# Designing a minibinder against an Alphaproteobacteria transcriptional regulator

The target is a transcriptional regulator from Alphaproteobacteria.

Target sequence: MNTNLLAKLLVNTNDLNNMKLLLKAIFTSKELKEFDNRLKIFQLLMQGQKHREISENLNVGIATVTRGSLAFEKEEIFKMKTNIIDILRSKKFDNDK

Starting binder: PSEAERADATETLEMELRWIRAFARRRPGASPKSKAMMRSSLEQTLDRFRPYLPPEEIERRRRIVEAAIAQ

This is the structural model for those sequences.
Amino acid sequence: MNTNLLAKLLVNTNDLNNMKLLLKAIFTSKELKEFDNRLKIFQLLMQGQKHREISENLNVGIATVTRGSLAFEKEEIFKMKTNIIDILRSKKFDNDK
Amino acid sequence: PSEAERADATETLEMELRWIRAFARRRPGASPKSKAMMRSSLEQTLDRFRPYLPPEEIERRRRIVEAAIAQ
């Protein structure tokens, strides 16, 4: 699969509503749930929660939290930390229910 | 900066430093190149928040994170 095609679709979608439609069109509900859980794991890790607490708070298995923690610690994500923190500190997460 | 701005900046700083510490703690004995990258991230972060905090608070936080990088 050509990663450039997916990146072109995402970078050329400038509107939040259109981005939501695009994500729902190309990913399954299960995949979107996994992505949502991953971002919530990042948020709780940044708050200093331990893996067991995160598992309990999100009602996800400890293996899911562990995979999220490994992703959180990747150099690729680390290099983007300021931008990720800015987005995840936004109250939009709390209002997106 | 206002008191609200200082509080928001401090919270953001703590999150960024916690991330650097977590990254470093998973890599004991990291290569000199990897440590330099972590130290660069630390200094860039502290520089962004320097206008919001007293110098001694910046230095105290630097020492904590540096200890994690150095292990």

Every structure and outcome here comes from computed predictions of the interface, with no affinity measured.

## Helix 1 and the following loop

What happens with W to F at position 19 and F to W at position 23, in the binder's first helix?

Result: Computed binding falls sharply relative to the parent (the best design so far, here the starting one), and no reliable pose emerges. The parent's W19 sits among target M46, F72, I77, F78 and I85, while its F23 lies against E73, K74, E75 and F78. Resizing both rings may spoil their fit.

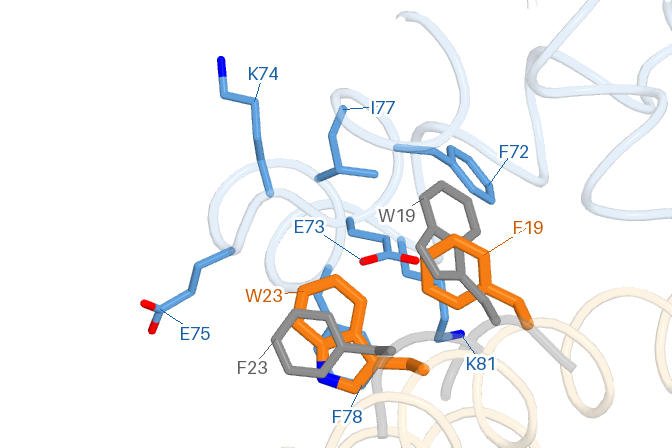
W to F at 19 and F to W at 23 near target F72 and F78, with old side chains gray, new ones orange and target residues blue. In every panel, a dashed line is a polar contact in that particular model; the description keeps to bonds found in a majority of the models.

What about I to V at position 20, with F to W at position 23?

Result: Predicted affinity decreases, and the pose is uncertain. Valine shortens a side chain that rested on target F78 and K81. Both designs with W23 lose ground, suggesting crowding, though neither isolates that substitution.

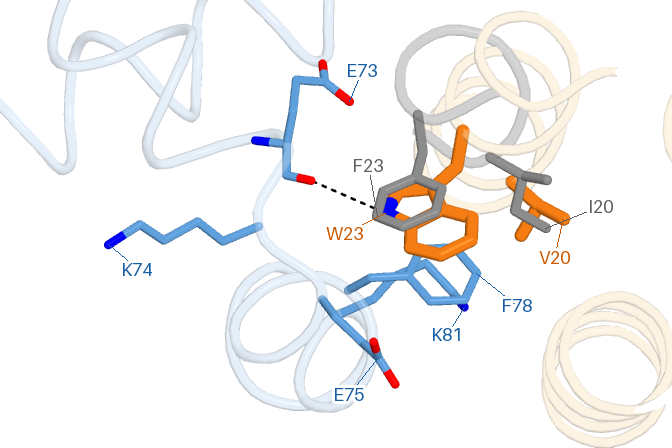
I to V at 20 and F to W at 23 beside target F78 and K81.

How does the binder fare with E to M at position 11 and E to R at position 16?

Result: Computed binding goes far down, with no dependable pose. The parent's glutamates form salt bridges with target R89 and K81, respectively. Removing both and adding a positive charge probably suits this basic surface poorly.

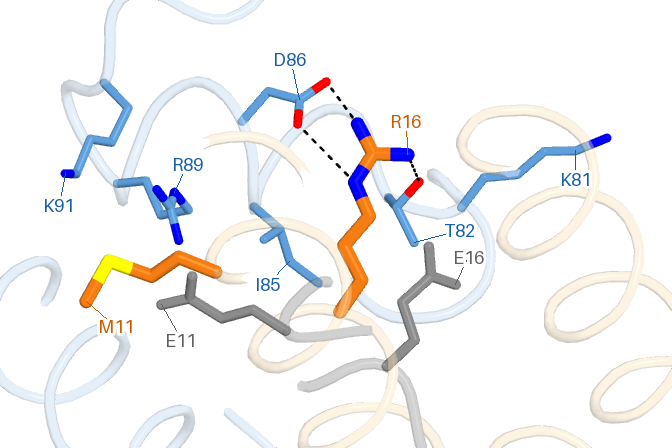
E to M at 11 and E to R at 16 near target K81 and R89.

What follows from P to K at position 28, in the loop, and I to V at position 58, in helix 3?

Result: Predicted affinity increases, and this design becomes the parent. Neither position touches the target consistently before or after, so contacts do not explain the gain.

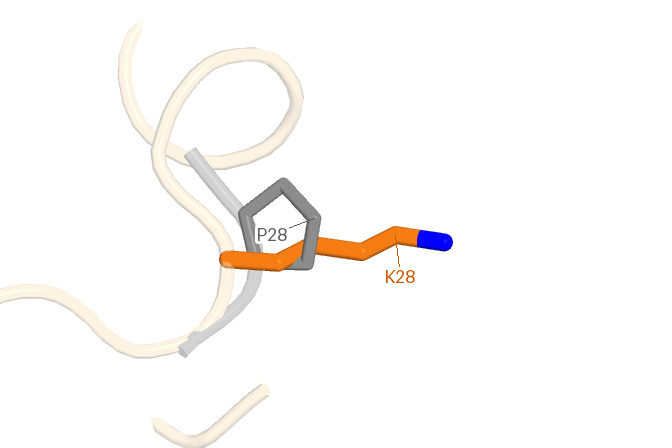
P to K at 28, with no target residue close enough to draw.

What about R to A at position 26 and R to E at position 27, where helix 1 ends?

Result: There is a large drop in computed binding, and no trustworthy pose. The parent's R26 forms a salt bridge with target E73, whose backbone hydrogen-bonds to binder R27. Alanine cannot make that bridge, and glutamate may repel this acidic patch.

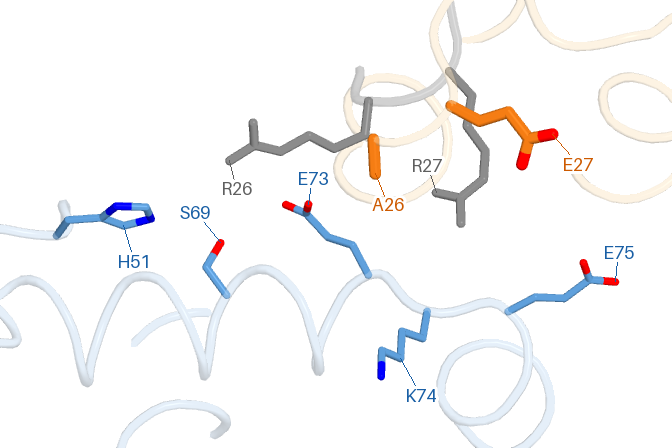
R to A at 26 and R to E at 27, overlaid on the parent's pose near target E73 and E75.

## Helix 2 and the start of helix 1

What comes of S to I at position 34, in helix 2, and A to N at position 70, in helix 3?

Result: Computed binding goes up, making this the new parent. I34 grazes target E75, where serine had no lasting contact, and N70 has no steady target partner. Binder R25 also gains a salt bridge with target E73. These additions may help, but neither substitution can be credited alone.

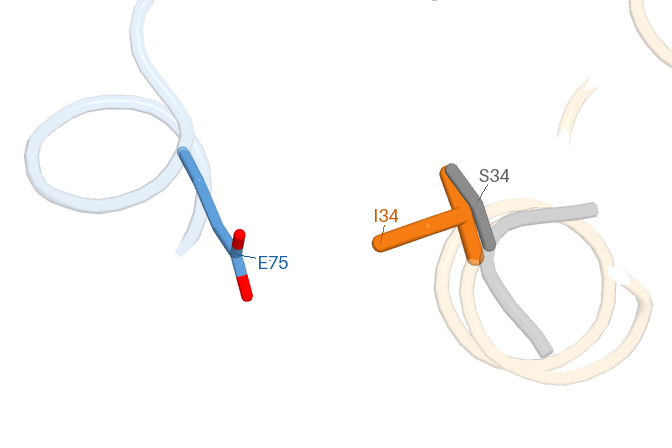
S to I at 34 beside target E75.

How do D to Q at position 8 and S to R at position 41 affect the design?

Result: Predicted affinity decreases steeply, leaving the pose unresolved. Glutamine lacks the charge that pairs D8 with target R89. The small S41 fits against target F78 and hydrogen-bonds to K81, where arginine could bring both crowding and repulsion.

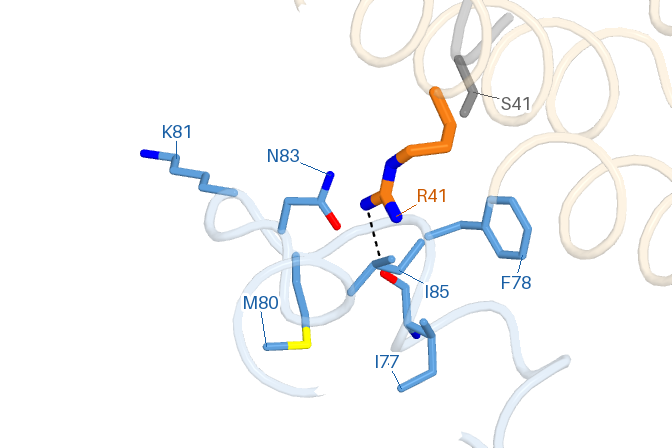
S to R at 41 near target F78 and K81.

What about D to P at position 8 and E to M at position 11?

Result: Computed binding goes down substantially. Both positions lose their salt bridges and steady contact with target R89, and binder R25 loses its bridge to E73. Losing both acids is a likely cause, and proline may also disturb the helix.

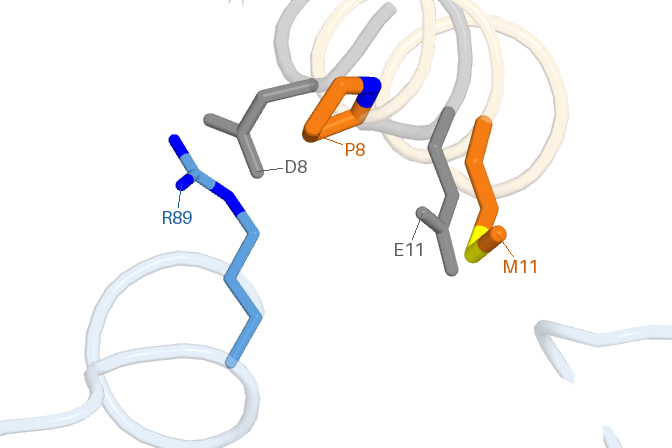
D to P at 8 and E to M at 11 near target R89.

## The central face and its surroundings

What happens with R to M at position 18 and F to N at position 23?

Result: Predicted affinity falls a long way, and no convincing pose remains. Methionine cannot reproduce R18's hydrogen bond to the backbone of target M46. Small, polar asparagine probably covers target F78 less well than the parent's ring.

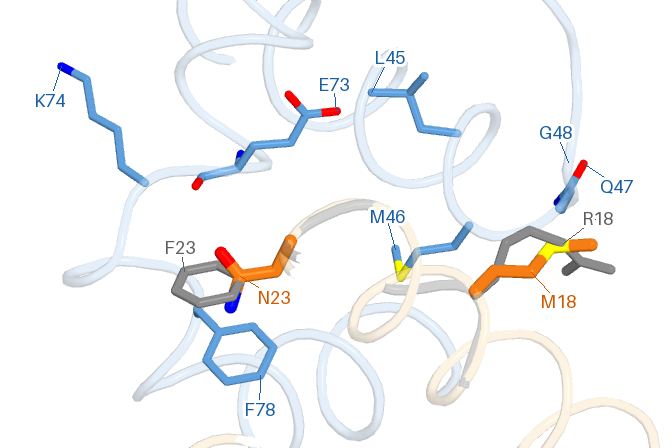
R to M at 18 and F to N at 23, overlaid on the parent's pose near target M46 and F78.

And W to M at position 19, with M to Q at position 37 in helix 2?

Result: Computed binding stays about level, and the parent is kept. M19 retains target F72, K81 and I85 but loses tryptophan's contacts with M46, I77, F78 and I84, and its hydrogen bond to the F72 backbone. Q37 only brushes target E75, F78 and K79, where methionine packed. New contacts, including binder A22 against target F72 and a hydrogen bond from binder R48 to target T82, may compensate.

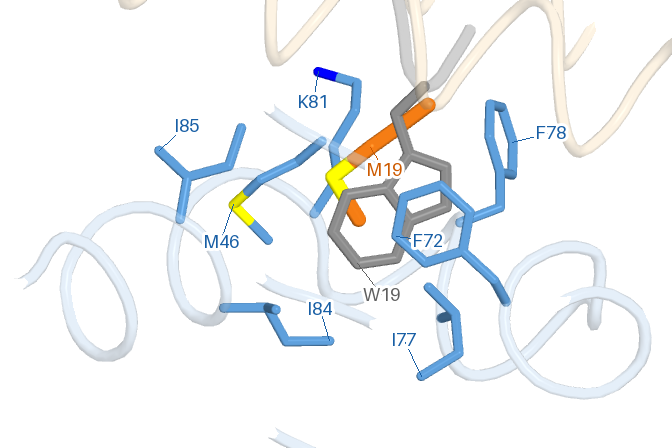
W to M at 19 among target M46, F72, K81 and I85.

What about R to E at position 18 and F to H at position 23?

Result: A large decrease in predicted affinity comes with an uncertain pose. Glutamate cannot donate arginine's hydrogen bond to the target M46 backbone. Histidine keeps a ring, but its polarity may suit target F78 poorly.

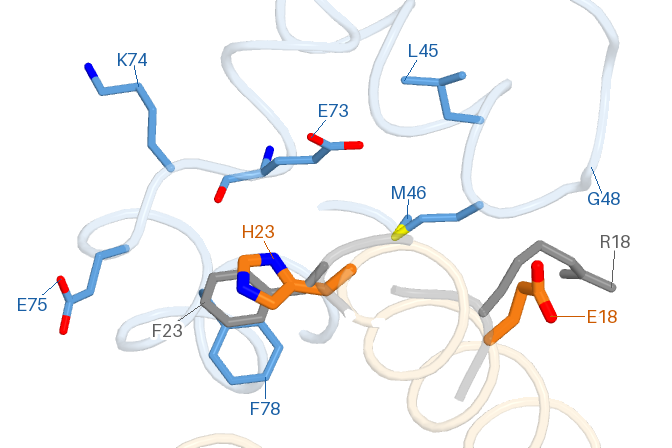
R to E at 18 and F to H at 23 near target M46, E73 and F78.

How does the design respond to I to M at position 20 and A to E at position 22?

Result: Computed binding drops heavily. M20 still meets target F78 and K81, but E22 loses alanine's contact with target E73, perhaps through repulsion. The salt bridges from binder E16 to target K81 and binder R25 to target E73 also disappear.

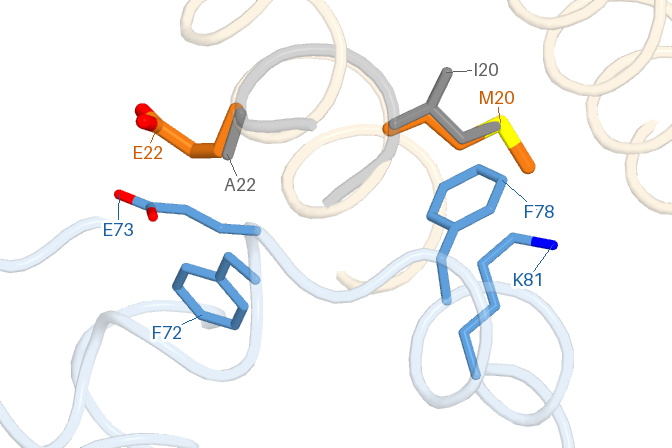
I to M at 20 and A to E at 22 near target E73, F78 and K81.

What follows from S to E at position 40 and F to L at position 49, both in helix 2?

Result: Predicted affinity increases, and both substitutions pass into the parent. Neither position contacts the target steadily, before or after, so the effect seems indirect. Binder W19 now reaches target F42, A22 meets F72, and D8 gains a backbone hydrogen bond with R89. Binder E11 and E16 lose their salt bridges, which therefore appear dispensable here.

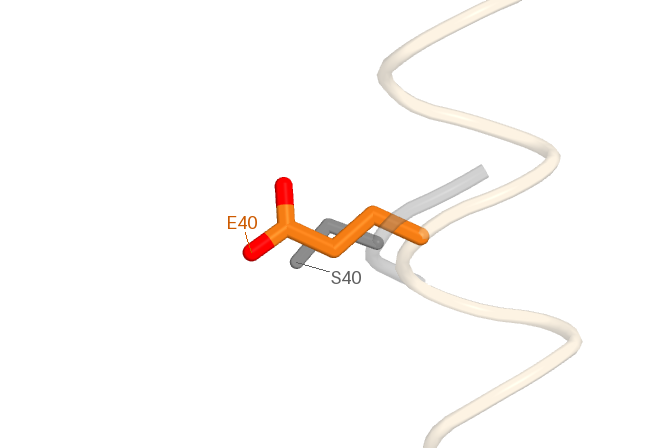
S to E at 40, with no target residue near enough to show.

## The polar borders of helix 1

What about E to R at position 16 and R to H at position 18?

Result: Computed binding goes far down, without a reliable pose. The parent's E16 hydrogen-bonds to target T82 and lies against I85, while its R18 rests on M46. R16 may be repelled by nearby target K81, and histidine may not reach M46.

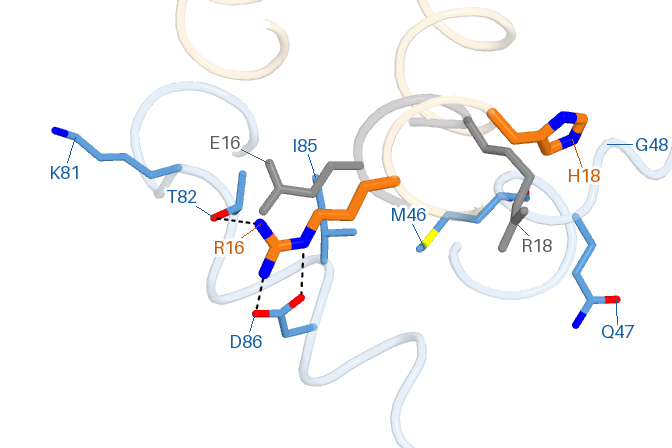
E to R at 16 and R to H at 18 near target M46, K81 and T82.

What comes of E to K at position 16 and R to M at position 26?

Result: Predicted affinity decreases greatly, and the pose is in doubt. Lysine again puts a positive charge near target K81. Methionine cannot replace R26's salt bridge with target E73 or its hydrogen bonds to H51 and S69.

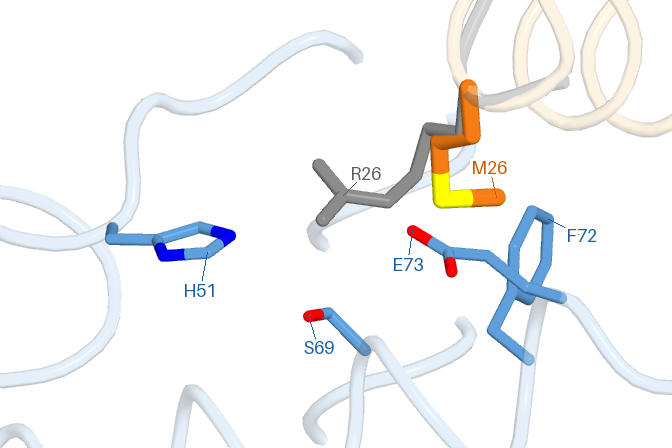
R to M at 26, overlaid on the parent's pose near target H51, S69 and E73.

How do I to L at position 20 and R to L at position 27 fare?

Result: Computed binding falls steeply, with no credible pose. Leucine changes the branching that I20 presents to target F78 and K81, and its side chain cannot replace R27's hydrogen bond to the target E73 backbone. Either could matter.

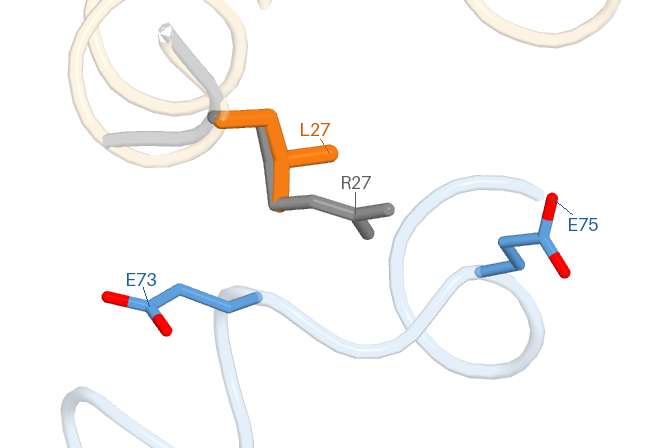
R to L at 27 near target E73 and E75.

What happens with E to A at position 11 and T to I at position 12?

Result: Predicted affinity decreases by a wide margin. A11 loses contact with target R89, while I12 still touches it but lacks threonine's hydrogen bond. Binder M15's contact and D8's backbone hydrogen bond with R89 also go. This looser hold probably outweighs gains elsewhere, such as binder R18's restored hydrogen bond to the target M46 backbone.

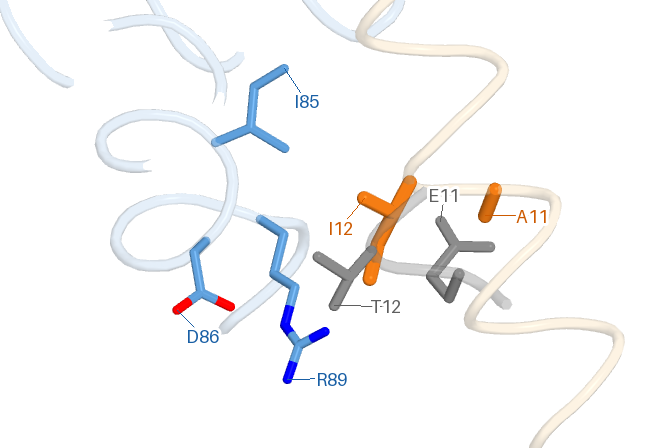
E to A at 11 and T to I at 12 near target I85 and R89.

## The whole interface

The best design carries P to K at position 28, S to I at 34, S to E at 40, F to L at 49, I to V at 58 and A to N at 70. Its modelled interface is confident, and its predicted affinity is far above the starting design's.

Final binder: PSEAERADATETLEMELRWIRAFARRRKGASPKIKAMMRESLEQTLDRLRPYLPPEEVERRRRIVEAAINQ

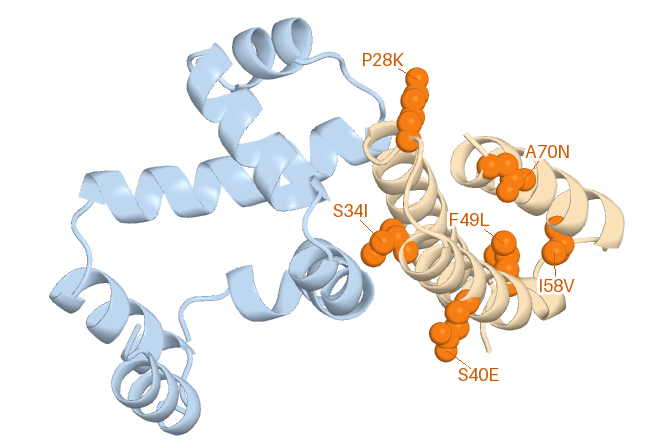
The final complex, with the target pale blue, the binder pale orange and side chains that differ from the start as orange spheres.

The predictions favor keeping helix 1's binding face and varying its surroundings, although paired substitutions leave individual preferences uncertain. At the center, they favor hydrophobic binder residues: M15 against target I85 and R89, W19 among F42, M46, F72 and I84, and I20 and F23 against F78. Methionine at 19 is tolerated alongside Q37. Small side chains suit binder positions 22 and 41, R18 rests on target M46, and I34 and M37 cover target E75.

Around this center, the predictions favor acidic or hydrogen-bonding residues at binder positions 8, 11 and 12 for target R89, glutamate at 16 near T82, and arginines at 26 and 27 for E73. They disfavor positive charges at 16 or 41, acids at 18, 22 or 27, a larger or more polar residue at 23, and loss of the polar contacts around target R89.